Interviewer: The target is the acyl-coenzyme A thioesterase THEM4 from Bacillota: MELSYDHYCFGCGEHNPHGLKLKFTYDGTNIKTTFVPGEVHQGYPGIMHGGITSTILDEVMSRCINVLGYIAVTARLEVRFRESIPLHTPVTFEAWIVNRKRNLVDTEARALLSDGKVVAEAQGRFVIIQEQSSPTGHPQQT

The starting binder is a nanobody: DVQLQESGGGLVQAGGSLRLSCAASGSIDSFFLMGWWRQAPGKEREFVARISDIGIIYLADSVKGRFTISIDSAENTLALQMNRLKPEDTAVYYCFALNDSRYWGQGTQVTVSS

Co-folded model of the target and the binder:
Amino acid sequence: MELSYDHYCFGCGEHNPHGLKLKFTYDGTNIKTTFVPGEVHQGYPGIMHGGITSTILDEVMSRCINVLGYIAVTARLEVRFRESIPLHTPVTFEAWIVNRKRNLVDTEARALLSDGKVVAEAQGRFVIIQEQSSPTGHPQQT
Amino acid sequence: DVQLQESGGGLVQAGGSLRLSCAASGSIDSFFLMGWWRQAPGKEREFVARISDIGIIYLADSVKGRFTISIDSAENTLALQMNRLKPEDTAVYYCFALNDSRYWGQGTQVTVSS
Repeated sequence: MELSYDHYCFGCGEHNPHGLKLKFTYDGTNIKTTFVPGEVHQGYPGIMHGGITSTILDEVMSRCINVLGYIAVTARLEVRFRESIPLHTPVTFEAWIVNRKRNLVDTEARALLSDGKVVAEAQGRFVIIQEQSSPTGHPQQT
Repeated sequence: DVQLQESGGGLVQAGGSLRLSCAASGSIDSFFLMGWWRQAPGKEREFVARISDIGIIYLADSVKGRFTISIDSAENTLALQMNRLKPEDTAVYYCFALNDSRYWGQGTQVTVSS
């Protein structure tokens, strides 16, 4: 269980009744999450709102930095929307770190349908503002 | 510009141990992230272990409890201690580092005989 510090976060908050309730996996390189948009996430009828897509892309990119022990804020987010995303269709979001220079961390992400088709892409630049506080859940505790 | 060179691979019987080392041409403490990936013939490269610049370690489930990753700043190396080796661990092991760019070593062969 990683790094959900806010039960009310729109992206990953378990207790936000309007939240996306994203759950993440990490394979040592990439953060992934799968999201199935419903009626409350639509923009044009039958199609997921691009703002929701952008929110998930931002969330997976920031998580890449959080799993390394840092808190970072988004300084730049650029999204290319390649295809409309139908409602009720599972979409996999995947993100990774490209580089780091001082406090700046560049990331990339993409959204894919189950057949591997890329429907959106993103680039992010994040600013590390501090190391995470770890009063509990330290890796060395066990 | 950064060069990574692995060493310590070889042939070992199942249940044995090996220690891999990765030497870096620059200071090993300058990397945001370092780690080990491996590739068996006909398979995709897979994650083994990584360590961040502040010491946060993550191990693949298949090696957890058997492998240990560490940085030796005095020797300027990244190490992978591999214990209780299995034939399934047979692969080329690659050192990986990230800071201003992504860097890969050329790999070292590990072969575990049954």

Where do they meet?

Designer: At the target's helical Val67 and Leu68, strand residues including Tyr70 and Ile97 to Arg100, and a loop around Tyr26. Numbering is sequential along each chain, not by an antibody scheme. All structures and effects on binding are predictions and may be mistaken.

Interviewer: Each candidate is compared with its parent, the best design so far. What does N99Y do in CDR3?

Designer: It underperforms in silico. The binder's Asn99 makes a backbone-to-backbone hydrogen bond with target Arg100, whereas tyrosine only grazes that residue. The bulky ring may push the backbones out of alignment.

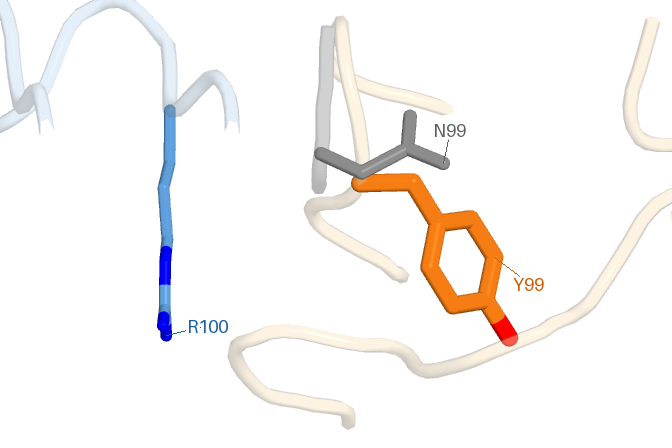
N99Y is shown near target Arg100, with the old side chain in gray, the new one in orange and target residues in blue. Each close-up shows one of several predicted models, with close polar atoms joined by dashes; a bond that most other predictions lack is treated as absent in the text.

Interviewer: And R50G, in CDR2?

Designer: This candidate underperforms badly in silico. The binder's Arg50 hydrogen-bonds to target Tyr26 and the Val67 backbone, and rests against Tyr26 and Leu68. Glycine has no side chain to span that gap and keeps no stable contact.

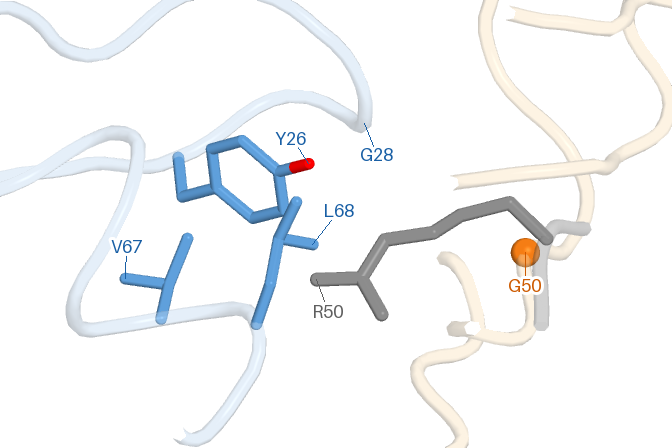
R50G is shown with target Tyr26, Gly28, Val67 and Leu68.

Interviewer: What about R50P?

Designer: It also underperforms by a wide margin. Proline touches target Gly28 but replaces none of arginine's bonds. As with glycine, binder Tyr58 loses its hydrogen bond to the target's Tyr26 backbone, and a new one to the Val67 backbone apparently cannot compensate.

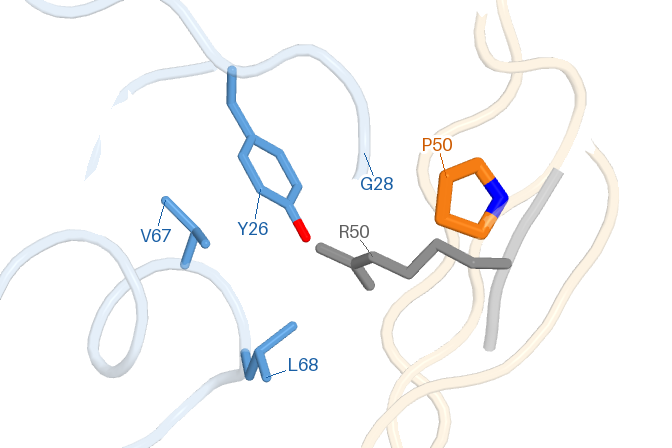
R50P is shown with target Tyr26, Gly28, Val67 and Leu68.

Interviewer: How does F32L fare in CDR1?

Designer: It outperforms in silico and becomes the parent. Leucine keeps phenylalanine's contacts with target Leu68, Tyr70 and Arg100, trading Val105 and Ile128 for Ile97. Binder Trp37 and Asp53 also gain packing, against target Gly28 and Tyr70 respectively, so the smaller hydrophobic group may let the surfaces settle together.

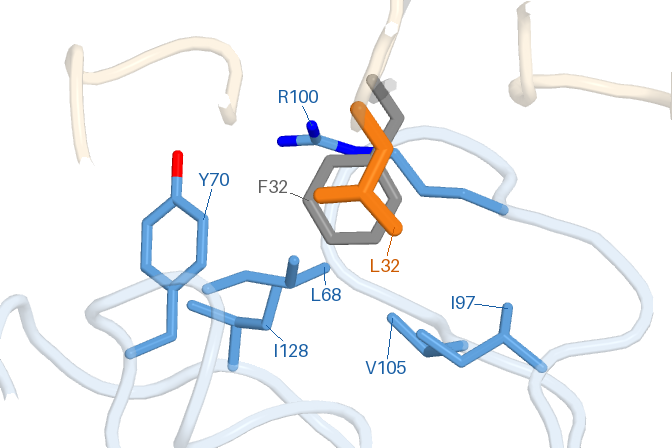
F32L is shown among target Leu68, Tyr70, Ile97, Arg100, Val105 and Ile128.

Interviewer: What happens with D53Y, in CDR2?

Designer: It falls far below the parent in silico. The binder's Asp53 hydrogen-bonds to target Tyr70 and forms a salt bridge with Arg100. Tyrosine is larger and lacks the negative charge, which may be why no reliable binding pose emerges.

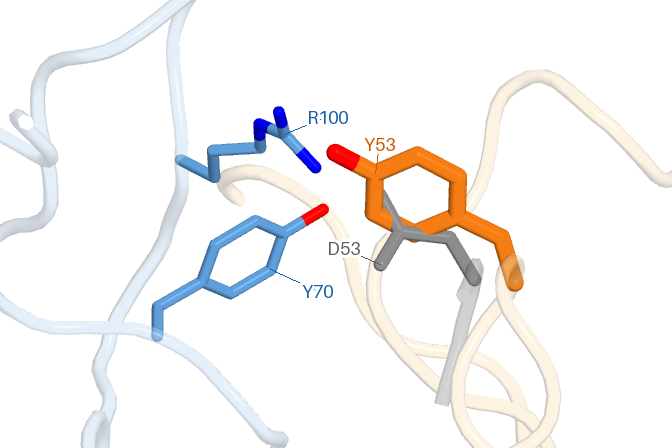
D53Y is overlaid on the parent's pose beside target Tyr70 and Arg100.

Interviewer: And I56T, in the same loop?

Designer: The two are about level in silico, so the parent stays. Threonine preserves isoleucine's packing against target Leu68 and adds a hydrogen bond to its backbone. The cost of shedding water from the hydroxyl may offset that bond.

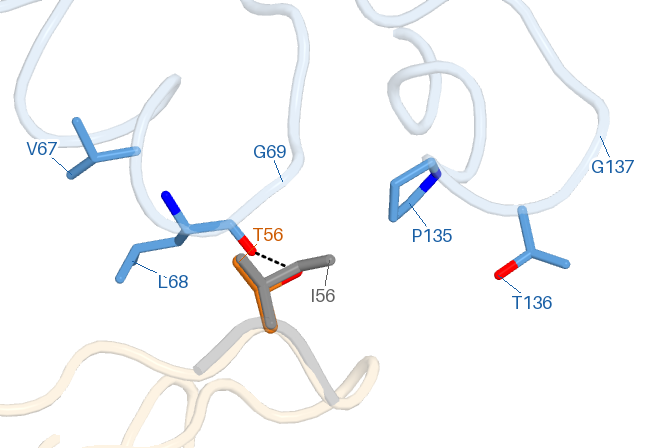
I56T is shown near target Val67, Leu68 and Gly69.

Interviewer: What about L32A, F96W and S101L together?

Designer: The candidate underperforms heavily, with no dependable pose. In the parent, Leu32 sits against the target's patch around Leu68 and Tyr70, while in CDR3 Phe96 touches target Thr29 and Ser101 lies at the edge. Alanine may underfill the patch or tryptophan may crowd Thr29, but the effects cannot be separated.

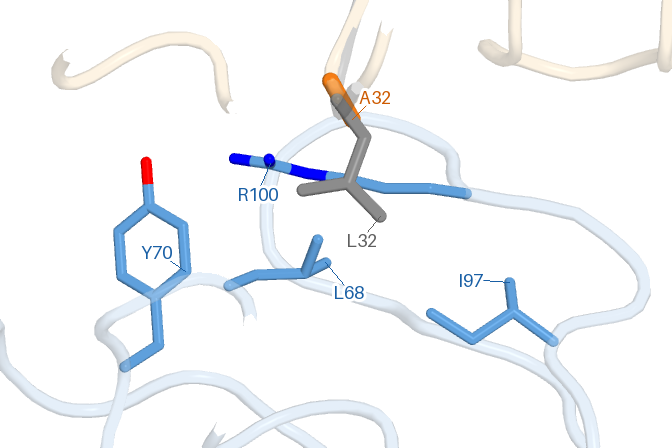
L32A is shown with target Leu68, Tyr70, Ile97 and Arg100.

Interviewer: And L32G alone?

Designer: It underperforms sharply in silico, again without a trustworthy pose. Glycine removes the side chain that meets target Leu68, Tyr70, Ile97 and Arg100. Leucine improves on phenylalanine, but the position still seems to need hydrophobic bulk.

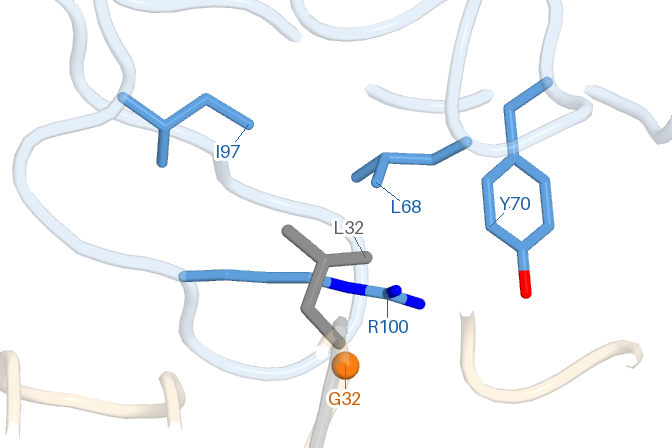
L32G is shown with target Leu68, Tyr70, Ile97 and Arg100.

Interviewer: How do L33K, S52K and I56L do?

Designer: Far worse than the parent in silico, and the binder cannot be placed reliably. All three original residues, in CDR1 and CDR2, lie against target Leu68, and Ser52 also hydrogen-bonds to its backbone. Long, charged lysines plausibly suit this hydrophobic spot poorly, though no substitution is isolated.

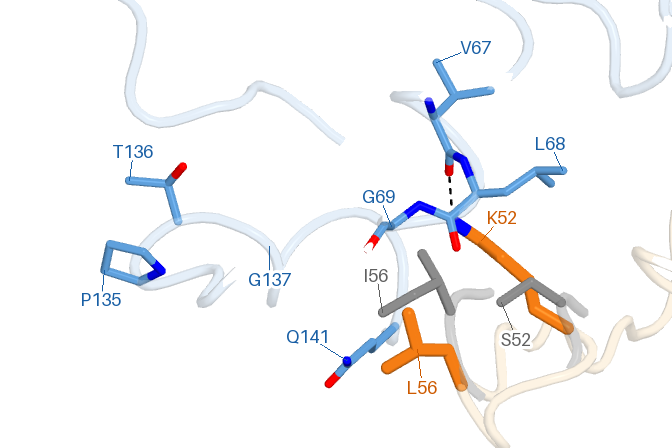
I56L and S52K are shown near target Val67, Leu68 and Gly69.

Interviewer: What of I54H, Y58I and N99Y?

Designer: The combination underperforms severely, leaving the pose uncertain. The parent's Ile54 in CDR2 contacts target Gly69, Tyr70 and Glu131, and its Tyr58 bonds to the target's Tyr26 backbone, which isoleucine's side chain cannot do. N99Y is unfavorable alone on the starting design, so blame may be shared.

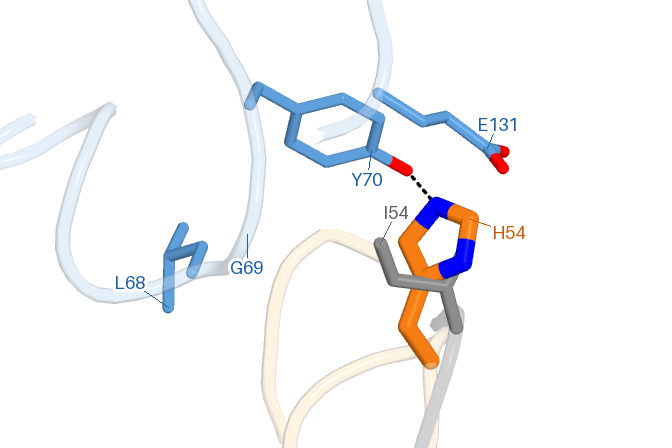
I54H is shown with target Leu68, Gly69, Tyr70 and Glu131.

Interviewer: And I56V with N99T?

Designer: This candidate outperforms in silico and takes over as parent. Valine keeps the contact with target Leu68, threonine keeps the backbone bond to Arg100, and binder Leu32 now reaches target Val105. Compact, branched side chains may fit more snugly, but neither substitution can claim the gain alone.

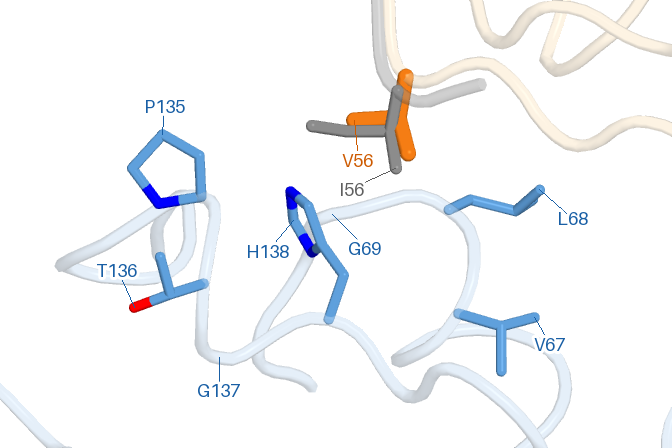
I56V is shown near target Val67, Leu68 and Gly69.

Interviewer: What does D53F do?

Designer: It underperforms by a large margin in silico. Phenylalanine merely brushes target Tyr70, giving up both the hydrogen bond to it and the salt bridge with Arg100. Taken with the tyrosine result, this suggests the site prefers a small acid to a ring.

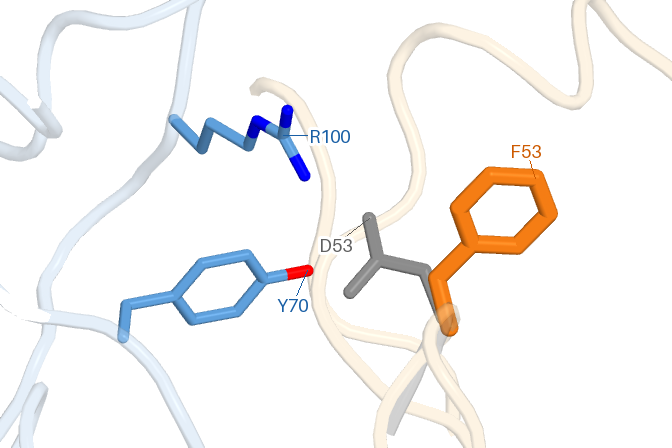
D53F is shown beside target Tyr70 and Arg100.

Interviewer: And S101Q, in CDR3?

Designer: It roughly ties with the parent in silico and is not kept. Serine and glutamine alike hardly reach target Val98 and Asn99, so the longer polar side chain probably has little to engage.

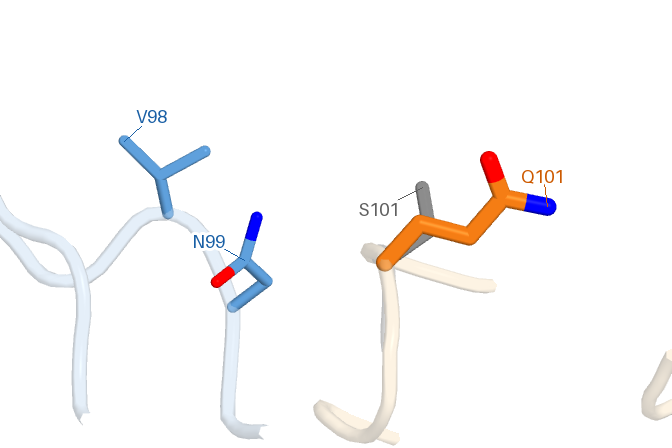
S101Q is shown near target Val98 and Asn99.

Interviewer: How about L32G with S52G?

Designer: The pair underperforms greatly. The binder's Gly32 retains only a faint touch on target Arg100, and Gly52 loses serine's packing and hydrogen bond at Leu68. Binder Arg50 slips off Leu68 too, suggesting that these contacts support one another.

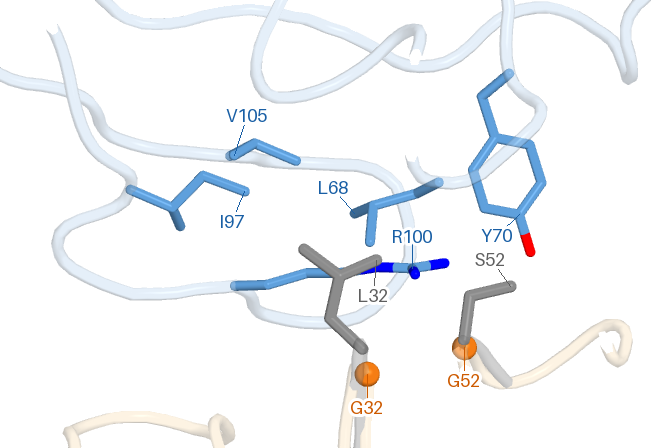
L32G and S52G are shown with target Leu68, Tyr70, Ile97, Arg100 and Val105.

Interviewer: What about S52L, I54L and L98M?

Designer: In silico they trail the parent by a long way, with no convincing pose. Leucine cannot supply Ser52's hydroxyl for the target's Leu68 backbone. The other substitutions reshape side chains facing target Tyr70 and, from CDR3, Ile97, so the cause remains open.

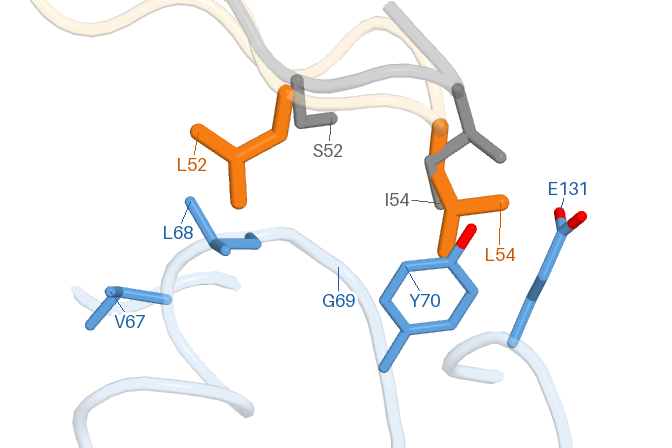
I54L and S52L are overlaid on the parent's pose near target Leu68, Gly69, Tyr70 and Glu131.

Interviewer: And S52R, D100E and R102G?

Designer: That candidate underperforms drastically and has no credible pose. Arginine may be too large for Ser52's place against target Leu68, while glycine removes the binder's Arg102 side chain, which bonds to the target's Ile97 backbone. Binder Asp100 has little contact to lose, but individual effects are unresolved.

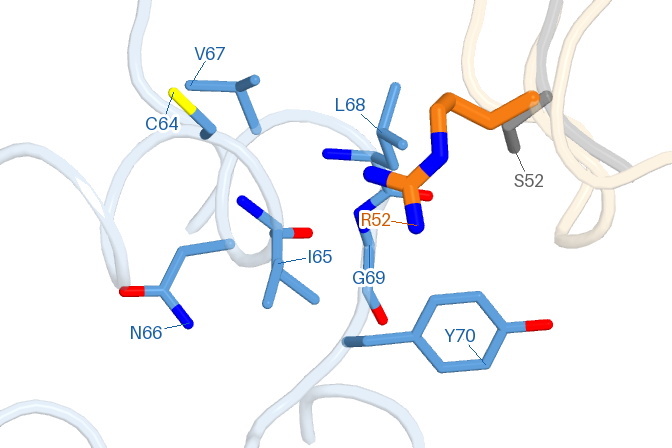
S52R is overlaid on the parent's pose beside target Val67, Leu68, Gly69 and Tyr70.

Interviewer: What does T99K do?

Designer: It underperforms in silico. The backbone bond to target Arg100 survives, but binder Leu32 loses target Val105 and binder Leu98 loses target Asn99. With tyrosine also unfavorable here, a compact side chain seems best for keeping neighbors in place.

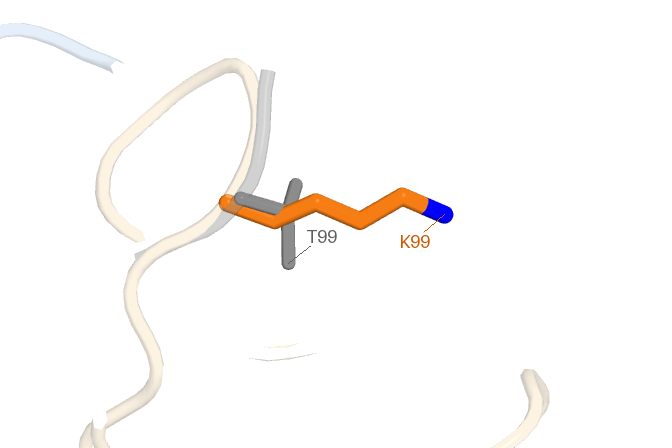
T99K is shown with no target residue close enough to be drawn.

Interviewer: And S30D, F31L and L98I?

Designer: Together they outperform the parent in silico and are kept. In CDR1, Ser30 and Phe31 only skim target Arg100. Now Asp30 lies against target Lys101 and hydrogen-bonds to the Arg102 backbone, and Leu31's backbone bonds to Arg100. Ile98 retains leucine's contacts with target Ile97 and Asn99. An acid plausibly suits this basic stretch, though the credit belongs to the set.

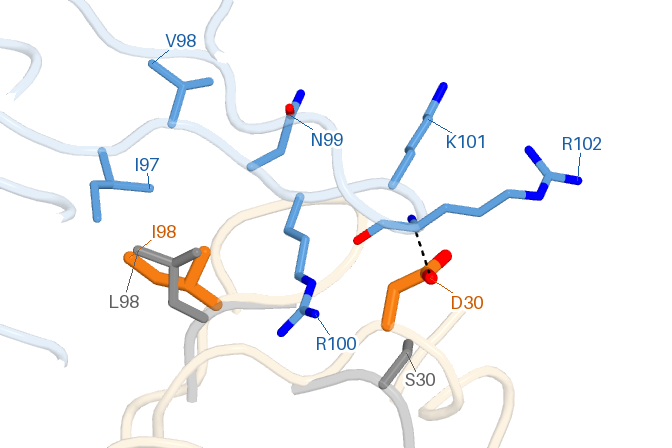
L98I and S30D are shown along the target stretch from Ile97 to Arg102.

Interviewer: Which design is best overall?

Designer: That one, carrying S30D, F31L, F32L, I56V, L98I and N99T. It far outperforms the start in silico, with a confidently predicted interface: DVQLQESGGGLVQAGGSLRLSCAASGSIDDLLLMGWWRQAPGKEREFVARISDIGVIYLADSVKGRFTISIDSAENTLALQMNRLKPEDTAVYYCFAITDSRYWGQGTQVTVSS

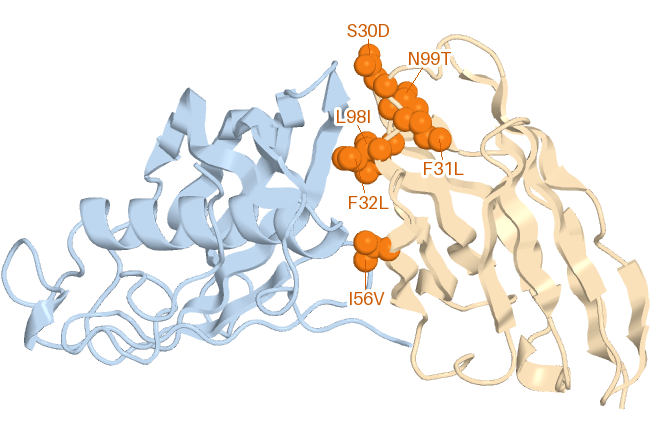
The final complex is shown with the target in pale blue, the binder in pale orange and side chains that differ from the start as orange spheres.

Interviewer: So what does this target want from a binder?

Designer: The predictions favor a medium-sized hydrophobic residue, leucine, at binder position 32, against target Leu68, Tyr70 and Ile97. They favor arginine at 50 to link target Tyr26 and Val67, and aspartate at 53 for Tyr70 and Arg100. Position 99 seems to need a compact side chain that lets its backbone pair with target Arg100.

Less certainly, since the evidence comes from combined substitutions, they favor serine at binder position 52, tyrosine at 58, and aspartate at 30 with leucine at 31. Positions 56 and 101 tolerate modest changes. Avoid glycine at 32, glycine or proline at 50, aromatic rings at 53, long or bulky residues at 99, and probably lysines crowded against target Leu68.